# Substitutions in a nanobody modelled against a Desulfobotulus glutaredoxin

The surface covered by this nanobody ran from a helix bearing both charged and aliphatic side chains, across neighbouring β-strands, to adjoining loops. It belonged to a glutaredoxin from Desulfobotulus, whose sequence as used here may represent one domain of the protein. All structures were generated by a model, and all effects on binding were predicted from those structures rather than measured.

Target sequence: MKGTDQNKSDQNKSDTVTLYSLSTCSHCKSTKQLLNECSVAYSFTDVDMLDQEERALILKELRELNPRCSFPTIVINDRVIVGFRENEIREALGL

Starting nanobody: QVQLVESGGGLVQPGRSLRLSCAASGYNISPLSTAWYRQAPGKQRELVASIWLGNKIDYADSVKGRFTISRDNGKNTVYLQMNSLKPEDTAVYYCNVGRGDYWGQGTQVTVSS

Here is the predicted structure of the unmutated complex.
């Protein structure tokens, strides 16, 4: 039933970080690990853990952001990064 | 399924403020686009403020600088802070989630002396 998790509310108003992921995807796990190690507040949605209706809603919107609808897709403020691109993620976060 | 319940509307004098709330139940709305629309009598429904996917925030020109959209993911709630209200802001305000998939019932805002 759980496919969406809130990793602490966004108390840090300098960045808003949202991760679209699959629970079993290695690049998604690497992305979560990087964010956790850097103490970045973020929210994530493991799309494969959602029921069919909720997954369809999210995929419909995600396709507007990332036409390939691939994972991970991370949104840092207004910047979209597709895939585990560590250097780009660090740059977007000022790390 | 998402159910949306708006609150905070009412009758206020010009220049005053109101804060609208849209409480969502069912799905978590944090990974979805959220928006406020309004519809005055005899007019088409128009976008007022939105938080699109990608955290892009848009405002209608007529409300920029006066209205602020925000979201509290912990409460699964979207807000619209409306300052410096004008008679032309009089409308039914609707909460929208999922780019048109879910709508609230609407809350009336009337700005009148």
């Amino acid at each position: 039933m759980k496919g969406t998790d809130q990793n602490k509310s966004d108390q840090n108003k300098s960045d808003t970080v949202t991760l679209y992921s699959l629970s079993t995807c290695s690049h998604c796990k690497s992305t979560k690990q990087l964010l956790n190690e850097c103490s970045v507040a973020y929210s994530f949605t493991d799309v494969d853990m959602l029921d069919q209706e909720e997954r369809a809603l999210i995929l419909k919107e995600l396709r507007e952001l990332n036409p390939r609808c691939s994972f991970p897709t991370i949104v840092i403020n207004d910047r979209v990064i597709v895939g585990f691109r560590e250097n780009e993620i660090r740059e977007a976060l000022g790390l | 399924q998402v159910q949306l319940v708006e609150s905070g509307g009412g009758l206020v004098q010009p220049g005053r403020s109101l804060r609208l709330s849209c409480a969502a139940s069912g799905y978590n709305i944090s990974p979805l686009s959220t928006a406020w629309y309004r519809q005055a009598p005899g007019k088409q429904r128009e976008l007022v403020a939105s938080i699109w996917l990608g955290n892009k925030i848009d405002y209608a020109d007529s409300v920029k600088g006066r209205f602020t959209i925000s979201r509290d993911n912990g409460k699964n709630t979207v807000y619209l802070q409306m300052n410096s209200l004008k008679p032309e802001d009089t409308a039914v305000y609707y909460c929208n989630v999922g780019r048109g998939d879910y709508w609230g019932q609407g809350t009336q805002v009337t700005v009148s002396s």

Residues were numbered sequentially along each chain, without an antibody numbering scheme. In the starting model, CDR1 residues Tyr27, Pro31, Leu32 and Ser33 lay along the target helix, with Pro31 also reaching target Tyr20. CDR2 contributed Leu53 and Asn55, while CDR3 met the helix through Arg99, Asp101 and Tyr102. Every mutant was made from the running best and compared with it.

## 1. G54Q/D101Y

The G54Q/D101Y mutant scored below the starting design and was discarded. Gly54 in CDR2 had grazed target Leu65, Val75, Asn77 and Asp78, while Asp101 in CDR3 had formed a salt bridge with target Lys60. Tyrosine could not supply that charge, but the mutant had no reliable pose, and the effects of the two substitutions could not be separated.

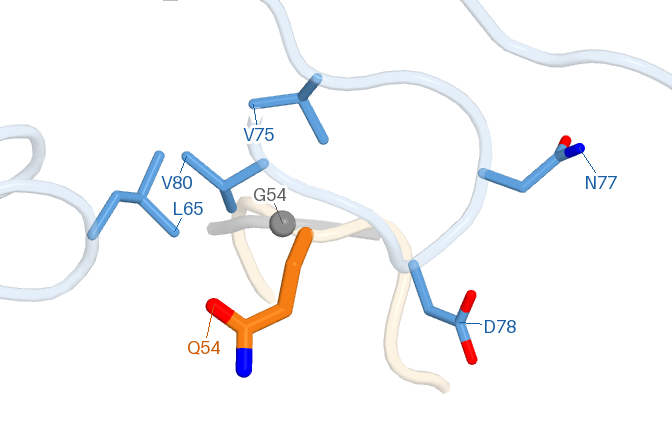
G54Q near target Leu65, Val75, Asn77 and Asp78, with the old side chain in gray, the new one in orange and target residues in blue. Dashes in these pictures mark polar contacts in a single prediction; the text follows the consensus of the predictions, so the two can differ.

## 2. L53A

L53A was predicted to improve binding greatly and became the running best. In CDR2, Leu53 had rested against target Tyr20, Glu61 and Leu65, whereas alanine retained only Glu61. Meanwhile, binder Arg99 gained a salt bridge to target Glu61, a backbone hydrogen bond to Lys60 and contact with Glu64. Removing bulk may have let CDR3 settle more favorably against the helix.

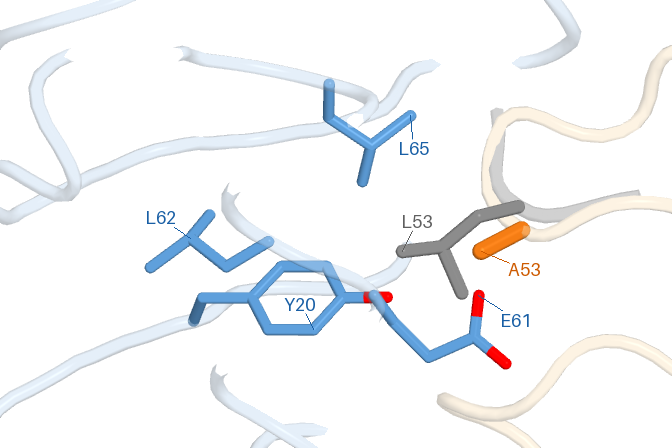
L53A beside target Tyr20, Glu61, Leu62 and Leu65.

## 3. L32F/S33Y

With L32F/S33Y, the nanobody was far less likely to bind, by the model, and neither substitution was kept. Leu32 had lain against target Leu57 and Ile58, and Ser33 had hydrogen-bonded to target Glu61. Adjacent aromatic rings may have crowded CDR1 against the helix, although no dependable pose emerged to show this.

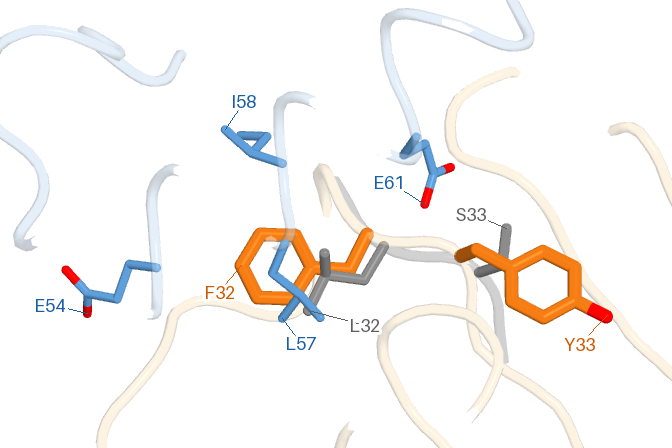
L32F/S33Y with target Glu54, Leu57, Ile58 and Glu61.

## 4. P31F/W52Y

P31F/W52Y was predicted to stabilize the complex, and both substitutions entered the running best. Pro31 in CDR1 had contacted target Tyr20 and Ile58. Phenylalanine kept these contacts and the backbone hydrogen bond to Tyr20, while extending over target Thr18, Ser43, Phe44 and Thr45 on the strands. Neither tryptophan nor tyrosine at CDR2 position 52 engaged the target consistently.

Elsewhere, framework Val2 gained contact with target Glu53 and Leu57, including a backbone hydrogen bond to the former. Binder Gln1 left Glu53, and binder Tyr27 left target Asp51. The broader coverage by Phe31 suggested a cause for the gain, though this mutant alone could not establish it.

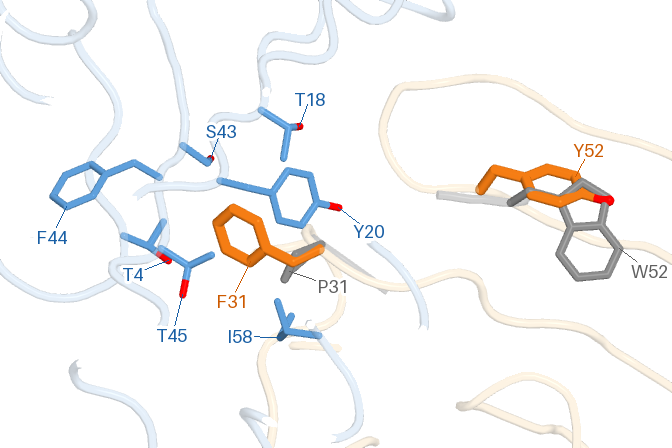
P31F/W52Y, with target Thr18, Tyr20, Ser43, Phe44, Thr45 and Ile58.

## 5. F31P

The reversion F31P was predicted to be harmful, so Phe31 stayed. Proline again reached only target Tyr20 and Ile58. Binder Val2 lost its hold on the helix, while binder Tyr27 gained hydrogen bonds to target Asp51 and Glu53. Because Tyr52 was unchanged, this comparison isolated a benefit of Phe31, plausibly from burying more of the strand surface.

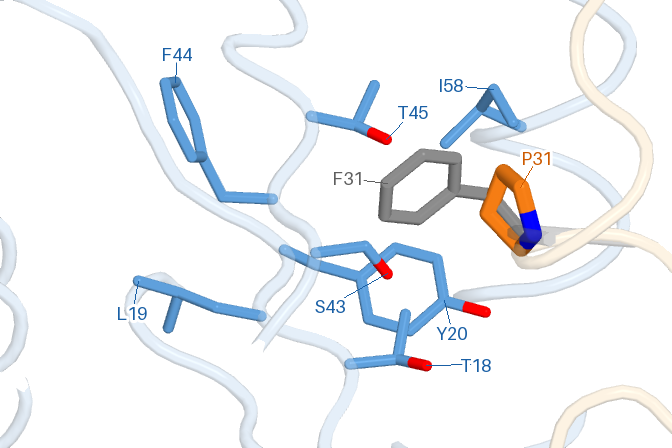
F31P among target Thr18, Tyr20, Phe44, Thr45 and Ile58.

## 6. F31Y/N55L

F31Y/N55L scored below the running best and was set aside. Tyr31 preserved the contacts of phenylalanine and added a hydrogen bond to the backbone of target Phe44. In CDR2, Asn55 had only brushed the target loops, whereas leucine rested on target Thr16 and Asn77 and formed a main-chain hydrogen bond with the latter. Binder Val2 lost contact with target Leu57, but the contacts did not clearly explain the decline or assign it to either substitution.

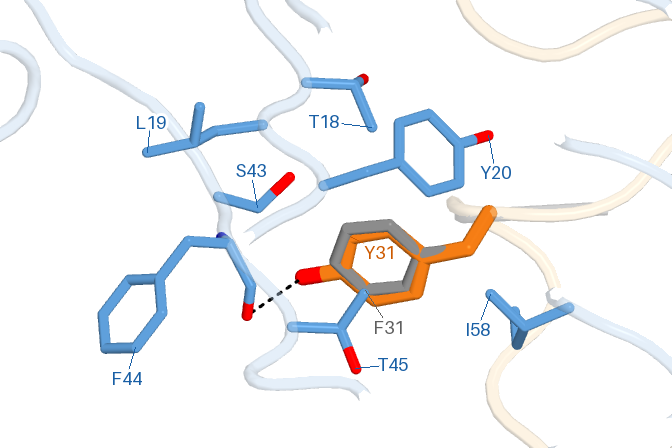
F31Y among target Thr18, Tyr20, Ser43, Phe44, Thr45 and Ile58.

## 7. S30G/S33K

The CDR1 pair S30G/S33K was predicted to be helpful and was carried forward as the running best. Position 30 remained marginally in contact with target Thr18. Lys33 gave up the hydrogen bonds that serine had made to target Glu61 and only skirted that residue, so the contacts offered no explanation. Glycine may have eased the loop conformation, or lysine may have complemented the acidic helix at a distance, but neither was tested alone.

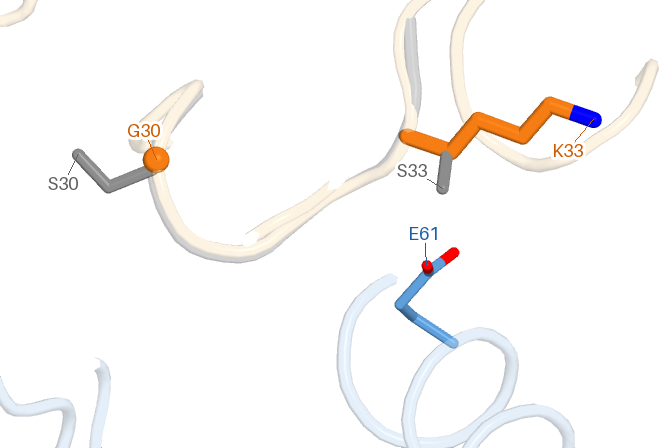
S30G/S33K, with target Glu61.

## 8. L32F

On its own, L32F was predicted to impair binding, and leucine was retained. Both side chains contacted target Leu57, Ile58 and Glu61. With phenylalanine, however, binder Asn28 lost its backbone hydrogen bond to target Glu54, and binder Tyr102 no longer lay against target Glu53. The larger, rigid ring apparently disturbed neighbouring contacts without reaching any new partner.

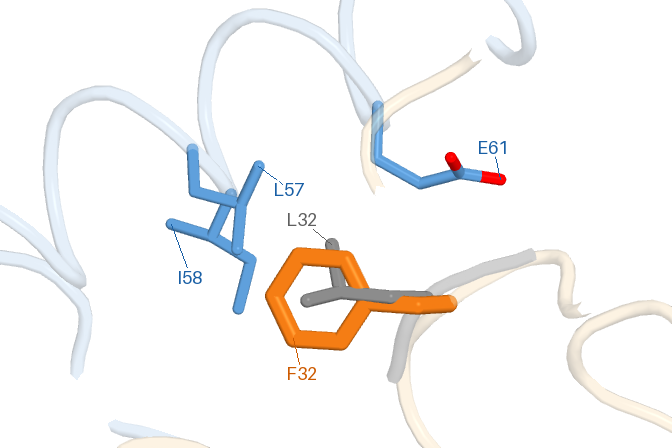
L32F against target Leu57, Ile58 and Glu61.

## 9. N28S

N28S was predicted to be harmless but offered no advantage, leaving the running best unchanged. Serine kept the backbone hydrogen bond from this CDR1 position to target Glu54 and added a hydrogen bond to target Lys2. That extra bond, near the end of the target chain, seemed to count for little.

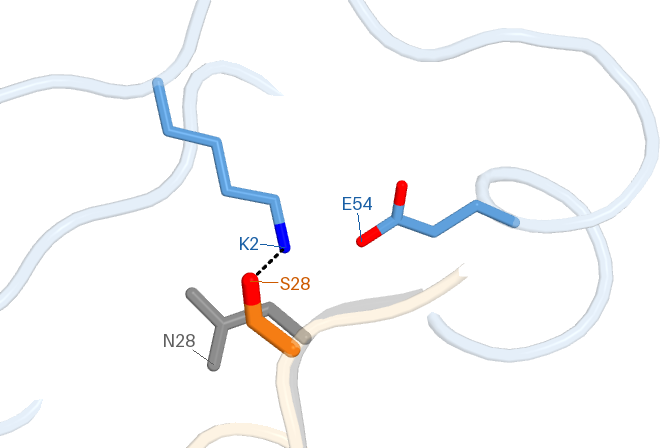
N28S with target Lys2 and Glu54.

## 10. F31Q

F31Q was predicted to destabilize the complex severely and was rejected. The model could not place the mutant with confidence, so its contacts were unknown. A flexible, polar glutamine was probably a poor replacement for the flat nonpolar ring that had spanned the target strands and Ile58.

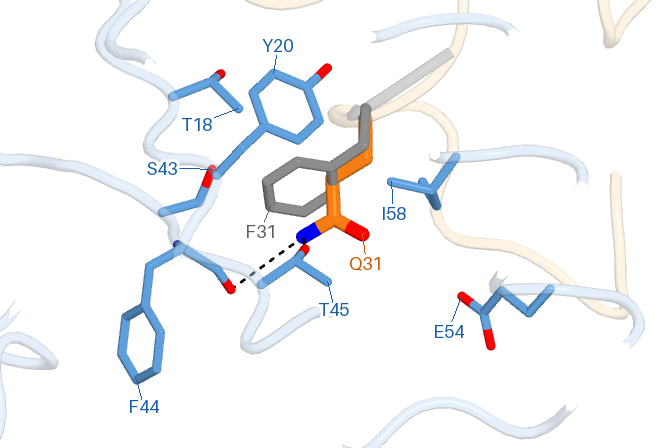
F31Q with target Thr18, Tyr20, Phe44, Thr45 and Ile58.

## 11. G54Y

G54Y made the nanobody less likely to bind, by the model, and Gly54 remained. Glycine had made only glancing contact, whereas tyrosine lay against target Leu65, Val75, Asn77 and Asp78. However, neighbouring binder Asn55 lost the close contact and hydrogen bonds, including a main-chain bond, that it made with target Asn77 in the running best. The added bulk appeared to cost more in CDR2 positioning than it returned in buried surface.

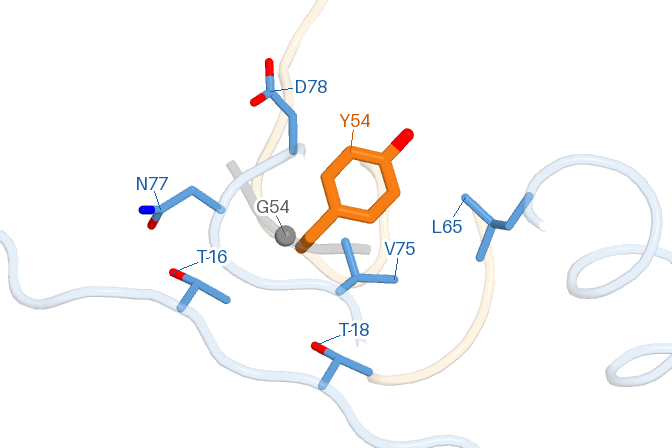
G54Y near target Leu65, Val75, Asn77 and Asp78.

## 12. D101Y

The single substitution D101Y scored below the running best and was dropped. The salt bridge from Asp101 to target Lys60 disappeared, as did the backbone hydrogen bond from binder Gly98 to the same lysine. Tyrosine merely grazed target Leu57. This suggested that the negative charge helped to anchor CDR3 on the helix.

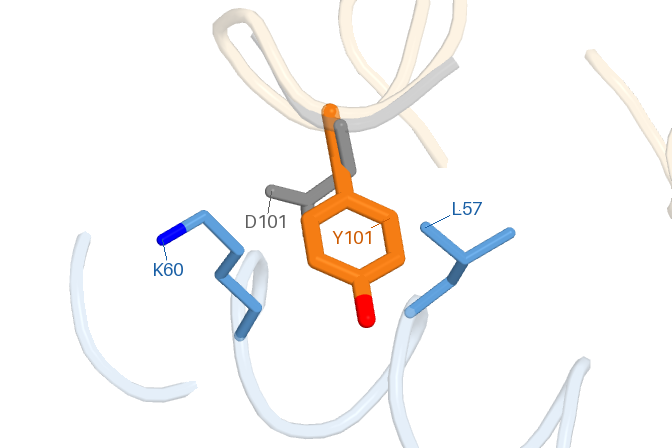
D101Y beside target Leu57 and Lys60.

## 13. F31N/D101G

For F31N/D101G, the model predicted greatly impaired binding, and the running best stood. The mutant lacked both the ring that had covered the target strands and the carboxylate that had paired with target Lys60. Both losses probably mattered, but no trustworthy pose was obtained and their shares were unresolved.

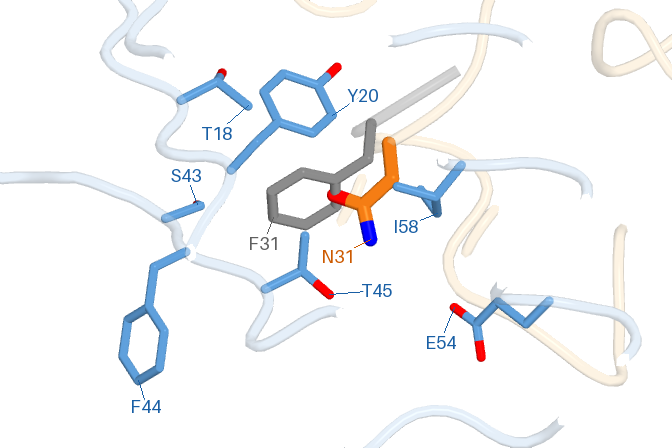
F31N, with the mutant laid onto the earlier design's pose, near target Thr18, Tyr20, Phe44, Thr45 and Ile58.

## 14. F31P

F31P, now in the background containing Gly30 and Lys33, was again predicted to be harmful and was not adopted. Proline kept target Tyr20 and Ile58 but relinquished Thr18, Ser43, Phe44 and Thr45, and binder Val2 again left the helix. New hydrogen bonds from the binder Gln1 backbone to target Glu53 and from binder Tyr27 to target Asp51 evidently did not compensate.

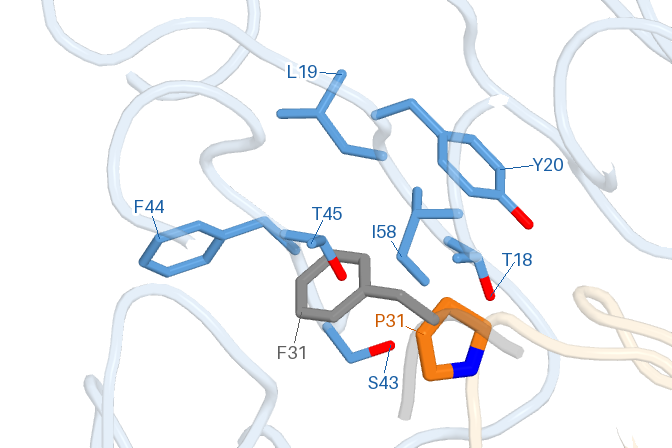
F31P with target Thr18, Tyr20, Ser43, Phe44, Thr45 and Ile58.

## 15. N28K

N28K scored about level with the running best, which kept Asn28. Lysine lost the backbone hydrogen bond to target Glu54 and formed no salt bridge in its place. Contacts of binder Tyr27 with target Leu57 and of binder Asp101 with target Lys60 also loosened. Together with N28S, this suggested a tolerant position.

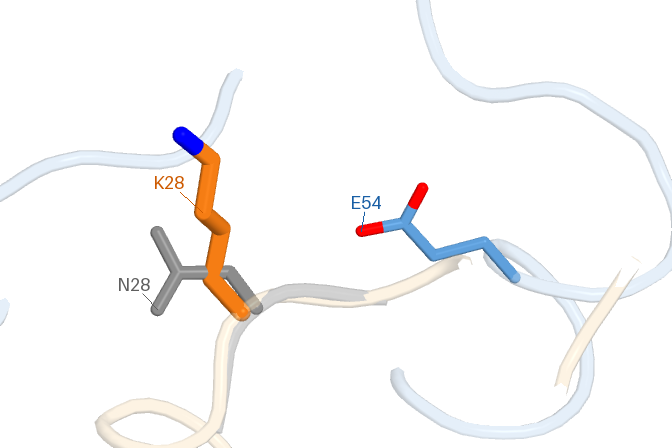
N28K beside target Glu54.

## 16. Y27W/D101N

Y27W/D101N scored far below the running best and was discarded. In CDR1, Tyr27 had lain against target Glu54 and Leu57; tryptophan kept Glu54 but exchanged Leu57 for Leu50 and Ile58. Neutral Asn101 rested on target Leu57 and lost the salt bridge to Lys60. Binder Val2 left the helix, although binder Gly54 gained a main-chain hydrogen bond with target Asp78. Both the lost charge and the larger ring may have contributed, and neither was isolated.

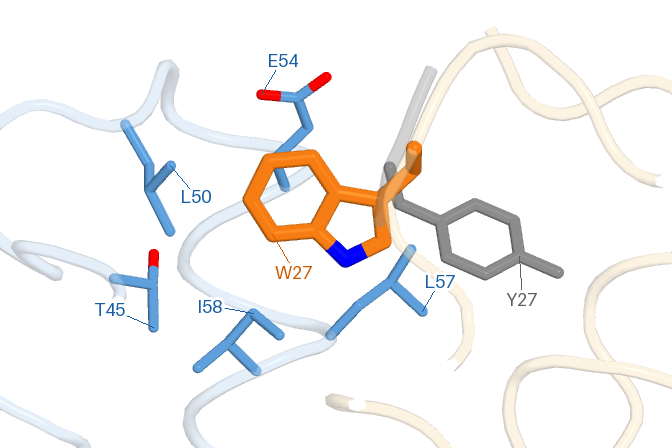
Y27W near target Leu50, Glu54, Leu57 and Ile58.

## The resulting design

The best design overall was the seventh mutant, which carried S30G/P31F/S33K/W52Y/L53A relative to the start. It scored far above the starting nanobody, and its interface was predicted with confidence.

Final nanobody: QVQLVESGGGLVQPGRSLRLSCAASGYNIGFLKTAWYRQAPGKQRELVASIYAGNKIDYADSVKGRFTISRDNGKNTVYLQMNSLKPEDTAVYYCNVGRGDYWGQGTQVTVSS

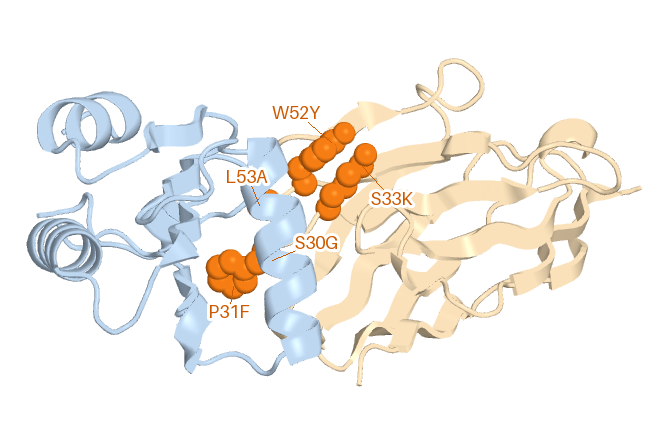
The whole final complex, with the target in pale blue, the binder in pale orange and side chains that differ from the start as orange spheres.

## What the predictions favored

The predictions favored phenylalanine at binder position 31, covering the target strands around Tyr20 and reaching Ile58. On the target helix, they favored leucine at position 32 against Leu57 and Ile58, and aspartate at position 101 opposite Lys60. Binder Arg99 paired with target Glu61, while binder Val2 and Tyr102 met target Glu53 and Leu57, though these binder positions were never varied.

In CDR2, small residues were preferred, with alanine at 53 and glycine at 54, and binder Asn55 hydrogen-bonded to target Thr16 and Asn77. Position 28 tolerated serine or lysine, Gly30 and Lys33 were supported only as a pair, and Tyr52 had no demonstrated role. The substitutions to avoid, by the model, were proline or a polar amide at 31, aromatic bulk at 32 or 54, and removal of the negative charge at 101.